The starting design is a helical minibinder of 94 residues, modelled with its first and third helices lying against methanesulfonate monooxygenase from Alphaproteobacteria.

Target sequence: MSNEEIRNIILLSCNSLDDHDFEGFLNLCVKGFKYTIKVFSPELLKDMVWLEHDYEGLKVLFEELPDHLQRNEKISRQLSYPLVETSAKKIKVTTNFCVYKTDLDGKSSIFCIGNYIDNVCYINNKYFLKERVVHLETRDLGIGLHVPI

Starting binder: SKRSEAIFEIMEEMMELRVEIERTARERLESGEEVNEEGIEEIRRLMAQVSREFSKFSSSGGKSKLDKYIERQYERIMEDGEEFIRKLEELRRR

On the binder's first helix, Phe8 nestles among target Leu61, Glu64, Leu65, Pro66, Leu69 and His146, while Arg18 lies against target Trp50 and hydrogen-bonds to the backbone of Val49 and Trp50. The binder's third helix follows that same target strand with Gln73 and Arg76, and reaches target Leu44 and Met48 with Phe84. Salt bridges surround these contacts.

All structures and binding effects here are model predictions, and experiments might show something different. Each mutant is compared with the parent sequence, the best design up to that point, and every mutation is in the binder.

Phe8→Gln + Arg18→Asn is expected to reduce affinity sharply. The model finds no reliable placement for the binder. One mutation puts a polar amide where an aromatic ring met a largely hydrophobic patch, and the other shortens the side chain that reached the target's strand. Either could be responsible.

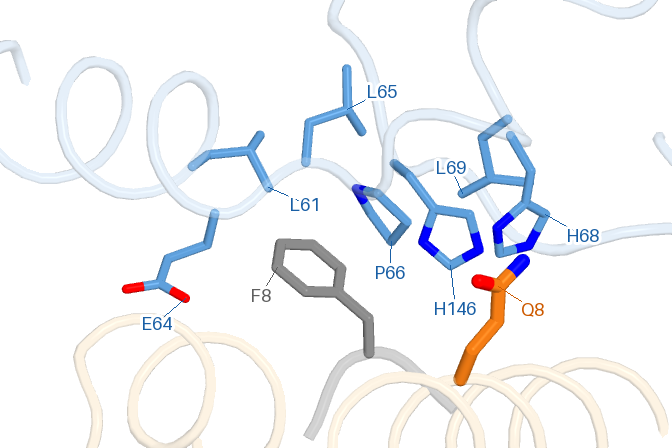
Phe8→Gln beside target Leu61, Leu65, Pro66 and Leu69, with the old side chain in gray, the new one in orange and target residues in blue. Each close-up shows one of several predicted models, with close polar atoms joined by dashes; some don't hold up in repeat predictions, and the text doesn't count them.

Ser4→Val + Arg18→Ala is expected to be a much weaker binder. Val4 still touches target Glu64 but has no hydroxyl to hydrogen-bond with it. Ala18 gives up both the backbone bonds and the contact with target Trp50. Binder Met15 and Val19 now touch that tryptophan, apparently without making up for the lost polar contacts.

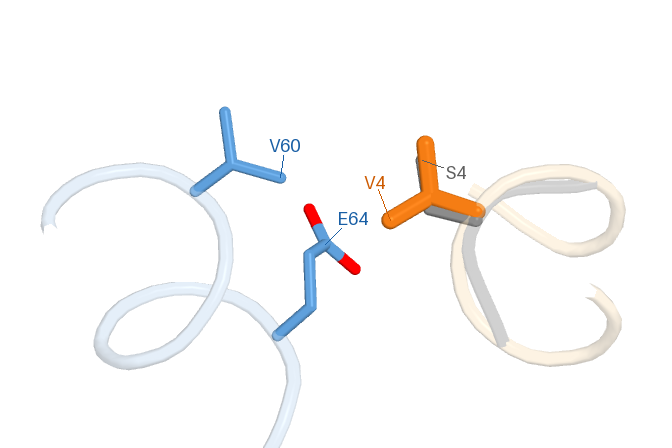
Ser4→Val near target Val60 and Glu64, with the old binder superimposed on the new pose.

Arg23→Tyr + Asp80→Glu ranks about level with the parent sequence, which is kept. Tyr23 loses the salt bridge to target Asp140, while Glu80 rests on target Met48 as the aspartate did. The bridge seems dispensable, perhaps because water competes well for such charges.

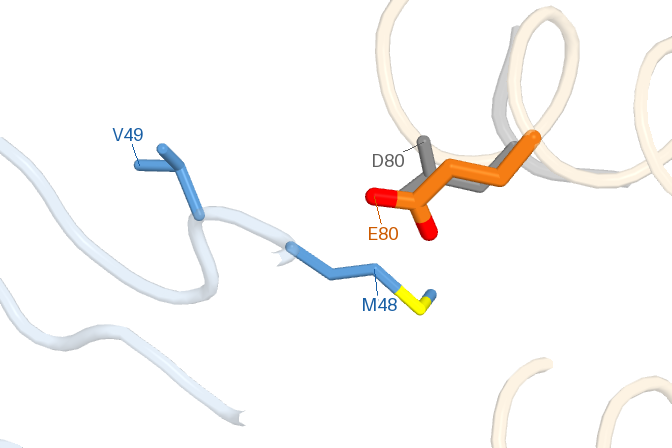
Asp80→Glu beside target Met48 and Val49.

Arg23→Lys + Arg26→Trp + Phe84→Val is disfavored by the calculation. Lys23 keeps the bridge to target Asp140, and Trp26 lies against target Arg139, removing a clash of positive charges but leaving target Glu43. The smaller Val84 retains target Leu44 and loses Met48. Reduced hydrophobic coverage may contribute, though no single mutation is isolated.

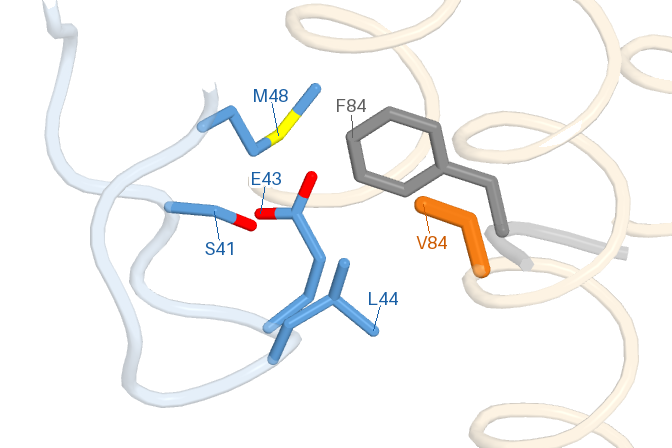
Phe84→Val near target Ser41, Glu43, Leu44 and Met48.

Phe8→Arg + Gln73→Leu + Arg76→Phe ranks far lower. No trustworthy pose emerges. Arginine would bring a charge to the target's leucine-rich patch, and neither Leu73 nor Phe76 has a side chain that can hydrogen-bond to the target's strand, so several losses probably combine.

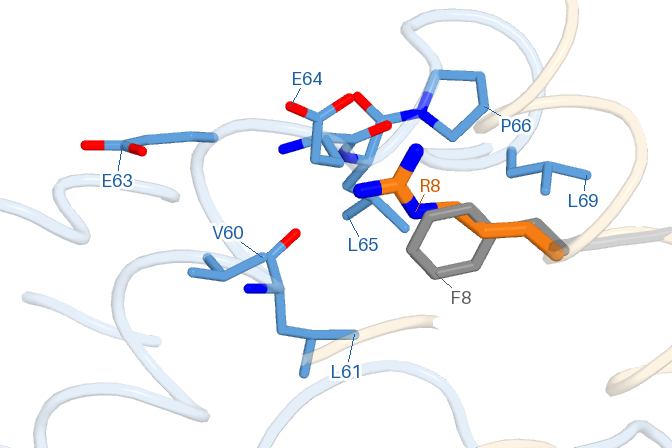
Phe8→Arg near target Leu61, Glu64, Leu65 and Leu69, with the mutant superimposed on the earlier design's pose.

Ser4→Lys + Glu5→Val + Phe8→Leu is strongly disfavored by the calculation. The binder's position is again uncertain. Leucine preserves the hydrophobic character of position 8, so the ring's size and flat shape may matter too. However, the residues that met target Glu64, Pro66 and His68 from the preceding turn change along with it.

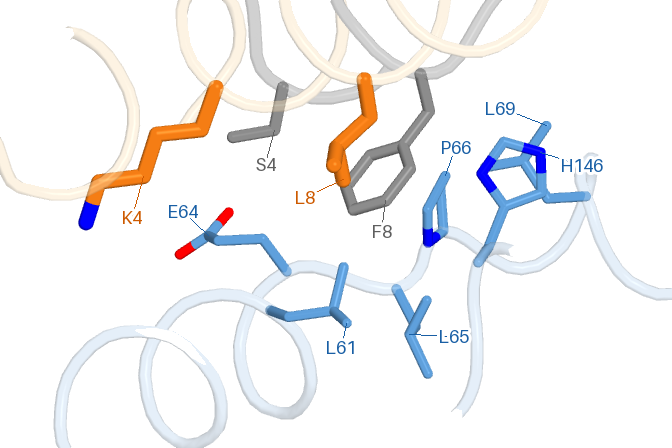
Phe8→Leu and Ser4→Lys near target Leu61, Glu64, Leu65 and Pro66.

Glu5→Gln + Glu30→Gln + Glu83→Pro is expected to leave affinity about the same, and is not carried forward. Gln30 replaces a repulsion with a hydrogen bond to target Glu43. Meanwhile Gln5 leaves target Pro66 and His68, and Pro83 keeps target Leu44 but loses the salt bridge to Lys46. Gains and losses may cancel, although proline is usually a poor fit in a helix.

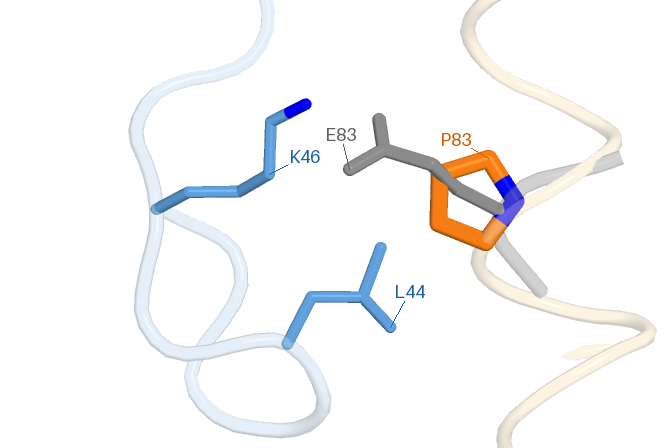
Glu83→Pro beside target Leu44 and Lys46.

Glu16→Leu + Arg26→Glu + Glu30→Asn ranks much like the parent sequence, which stays in place. Leu16 gains contact with target Gly142 and Ile143, and Asn30 hydrogen-bonds to target Glu43. Glu26 pairs with target Arg139 but now repels Glu43. With opposite target charges nearby, reversing the charge at position 26 appears to trade one conflict for another.

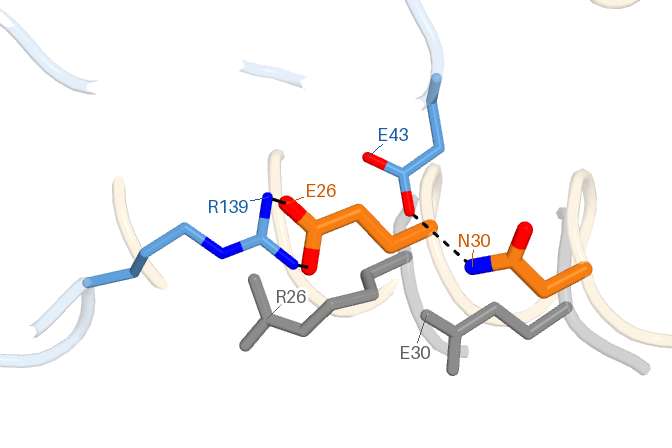
Arg26→Glu and Glu30→Asn near target Glu43 and Arg139.

Glu22→Pro + Phe84→Met is neither favored nor disfavored by the calculation, and is set aside. Both positions lose target Met48, while Met84 remains on target Leu44. Losing Met48 from position 84 is therefore tolerable here, and is unlikely to explain the earlier valine-containing mutant by itself.

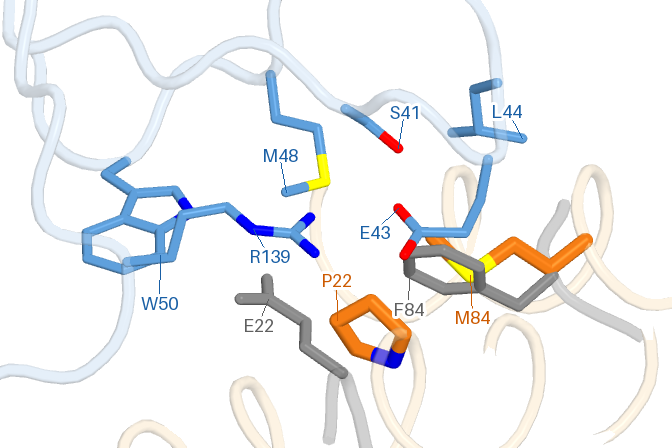
Phe84→Met and Glu22→Pro near target Glu43, Leu44, Met48 and Trp50.

Arg18→Met + Lys65→Leu is expected to reduce affinity greatly. Met18 still lies against target Trp50 but cannot donate the hydrogen bonds to the target's backbone. Leu65 keeps target Glu56 and Val60 but loses the salt bridge to Asp54. Both sites retain some packing, which suggests that their polar ends matter. Every mutant lacking Arg18 has fared badly, though each also carried another change.

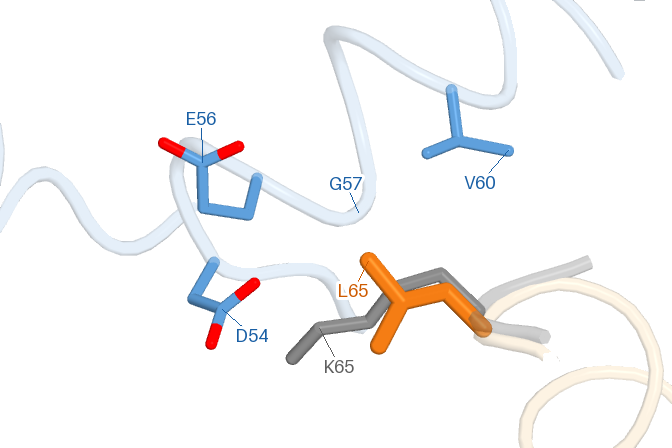
Lys65→Leu near target Asp54, Glu56, Gly57 and Val60.

Phe8→Thr + Leu66→Gly is expected to be a far weaker binder. The model cannot settle on a bound arrangement. Threonine is much too small to cover the surface Phe8 occupied, and glycine removes the side chain resting on target Glu64 while probably loosening the binder's third helix.

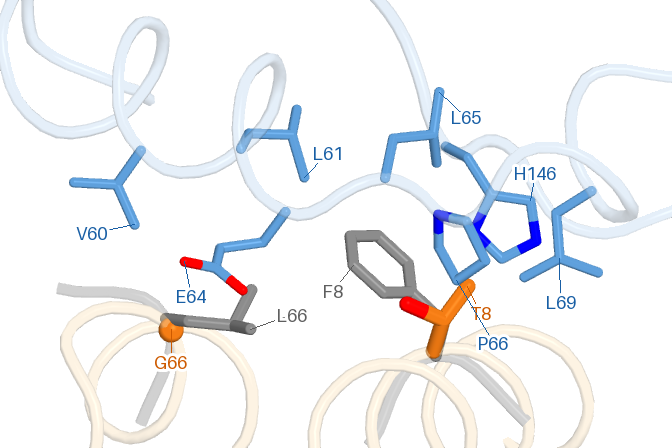
Phe8→Thr and Leu66→Gly near target Val60, Leu61, Glu64 and Leu65, with the mutant superimposed on the earlier design's pose.

Glu22→Asn + Arg76→Tyr is expected to enhance affinity, and becomes the parent sequence. Arg76 made a salt bridge to target Glu52 and a hydrogen bond to the backbone of Val49. Tyr76 instead lies against both residues and hydrogen-bonds to Glu52, offering a broad ring while still satisfying the acid. Asn22 only grazes target Met48 and Trp50, so tyrosine is the likelier contributor, though removing the charge at 22 could also help.

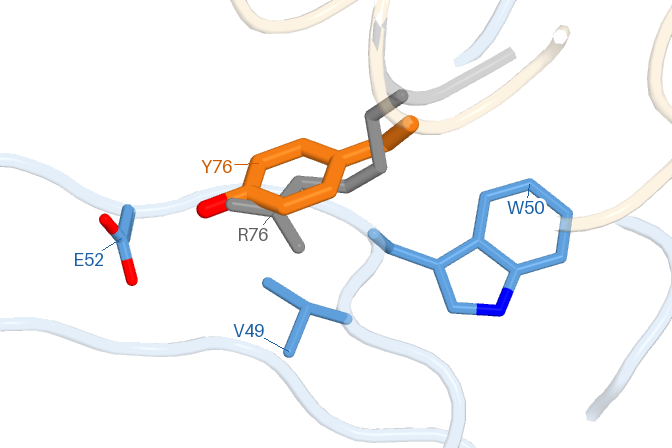
Arg76→Tyr beside target Val49, Trp50 and Glu52.

Glu12→Met + Tyr76→Asn + Phe84→Tyr ranks lower than this new parent sequence. Met12 touches target Ile143 and His146 but loses the hydrogen bond to the histidine, and the short Asn76 hardly reaches target Val49 or Glu52. Tyr84 keeps its packing and adds a hydrogen bond to target Ser41, so the cost more plausibly lies at positions 12 and 76.

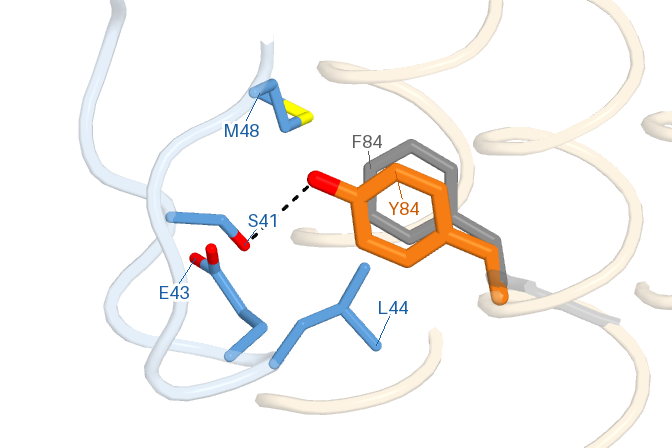
Phe84→Tyr near target Ser41, Glu43, Leu44 and Met48.

Glu12→Met + Val19→Leu + Gly39→Glu is heavily disfavored by the calculation. There is no dependable pose from which to read contacts. Methionine again removes the polar partner of target His146, and Leu19 enlarges a side chain that touched target Asp140. Gly39, on the binder's second helix, had no lasting target contact, so its replacement might act through the fold.

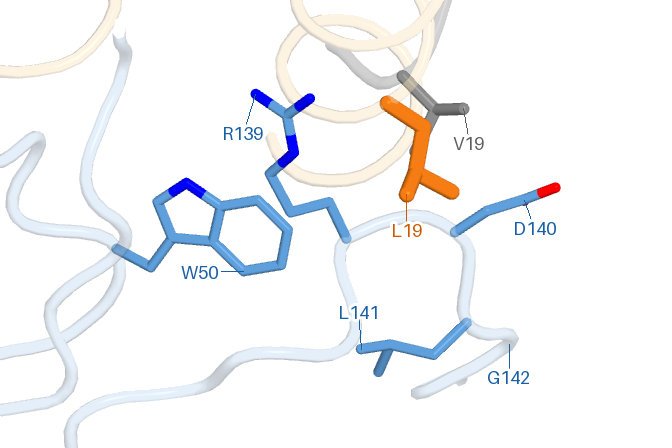
Val19→Leu near target Trp50, Arg139, Asp140 and Gly142.

Met15→Leu + Val19→Leu + Phe84→Tyr is expected to be a stronger binder, and takes over as the parent sequence. Position 15 moves from target Trp50 and Ile143 to Gly144 and His146. Leu19 takes up Ile143, a better chemical match than the Asp140 that valine touched. Binder Glu16 gains a hydrogen bond to the backbone of target Gly144, and Glu12 shifts to target His68 and Leu69. Tyr84 touches only target Leu44. A better fit to the loop around Ile143 is a plausible reason. Leu19 and Tyr84 both appeared in lower-ranked mutants, so their value may depend on the accompanying changes.

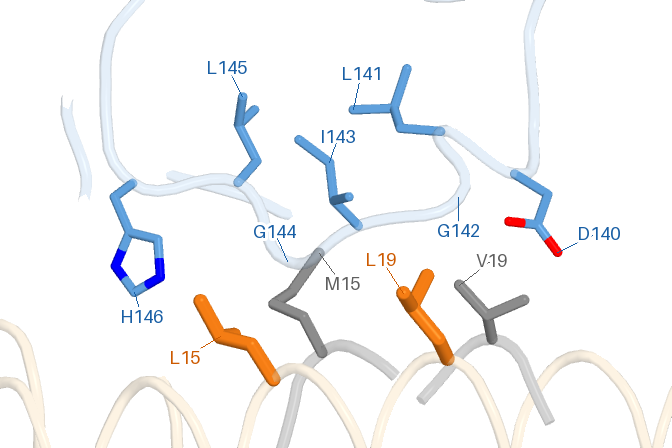
Val19→Leu and Met15→Leu along the target loop from Asp140 to His146.

Glu5→Arg + Arg72→Lys is expected to reduce affinity. Arg5 merely brushes target Pro66, from a position that had no persistent contact in the parent sequence. Lys72 loses the salt bridge that arginine made to target Glu52. Lysine has the same charge but a shorter reach and fewer hydrogen-bond donors, which may account for the loss.

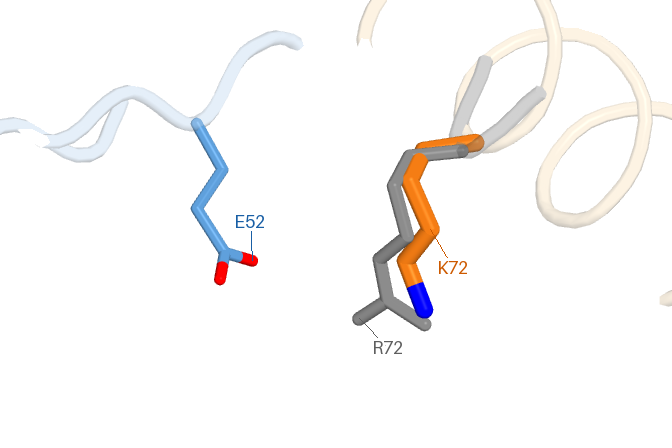
Arg72→Lys beside target Glu52.

Arg3→Glu + Glu12→Met ranks much lower. Position 3 stays clear of the target with either residue, which points toward position 12. Met12 gives up the hydrogen bond to target His68 and the contact with Leu69, touching His146 instead. Binder Lys65 also loses its bridge to target Asp54, suggesting a wider shift in the pose.

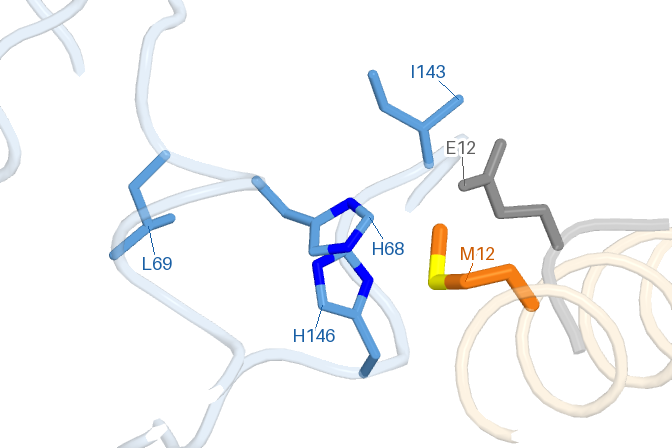
Glu12→Met near target His68, Leu69, Ile143 and His146.

Glu12→Met + Leu66→Phe is expected to be a much weaker binder. Met12 again abandons target His68 and Leu69 for His146. Phe66 keeps target Val60 but trades Glu64 for His53, and binder Phe8 slips off target Pro66. Met12 accompanies a decline in every combination tried, which supports a need for a hydrogen-bonding side chain near these histidines.

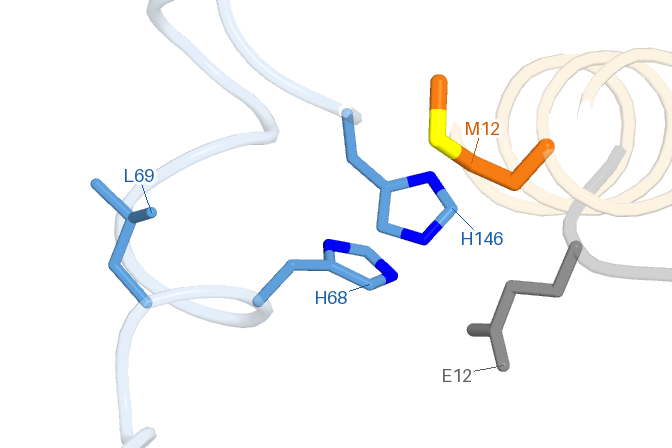
Glu12→Met near target His68, Leu69 and His146.

The best design overall carries Met15→Leu + Val19→Leu + Glu22→Asn + Arg76→Tyr + Phe84→Tyr. It ranks far above the starting design, and its interface is predicted with confidence.

Final binder: SKRSEAIFEIMEEMLELRLEINRTARERLESGEEVNEEGIEEIRRLMAQVSREFSKFSSSGGKSKLDKYIERQYEYIMEDGEEYIRKLEELRRR

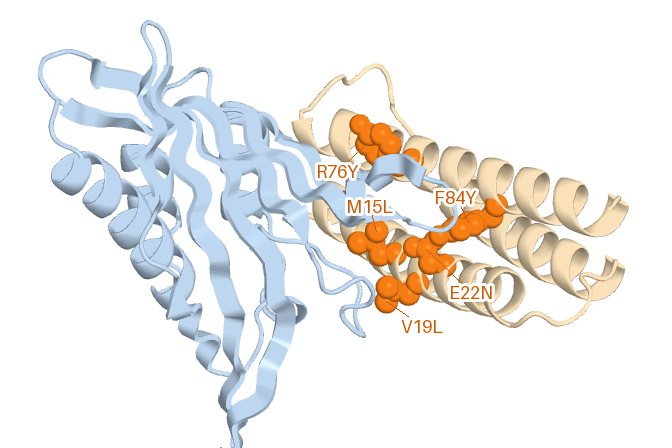
The whole final complex, with the target in pale blue, the binder in pale orange and side chains that differ from the start as orange spheres.

Against this target, the predictions favor keeping three residues on the binder's first helix: aromatic Phe8 on the patch around target Leu61, Leu65 and Leu69, Glu12 hydrogen-bonding to a target histidine, and Arg18 meeting both target Trp50 and the strand backbone. Leucines at binder positions 15 and 19 suit the target loop from Ile143 to His146. On the third helix, the favored design places Tyr76 over target Val49 and Glu52, Arg72 against Glu52, Gln73 on the backbone of Trp50, Lys65 against Asp54 and a sizeable, largely hydrophobic side chain at 84 on Leu44.

The calculations disfavor mutants that shrink or charge position 8, shorten Tyr76, or replace the polar groups at 12, 18 and 65 with purely hydrophobic ones, although all of this evidence comes from combined mutations. Adjusting charges around target Glu43, Arg139 and Asp140 brings no predicted gain.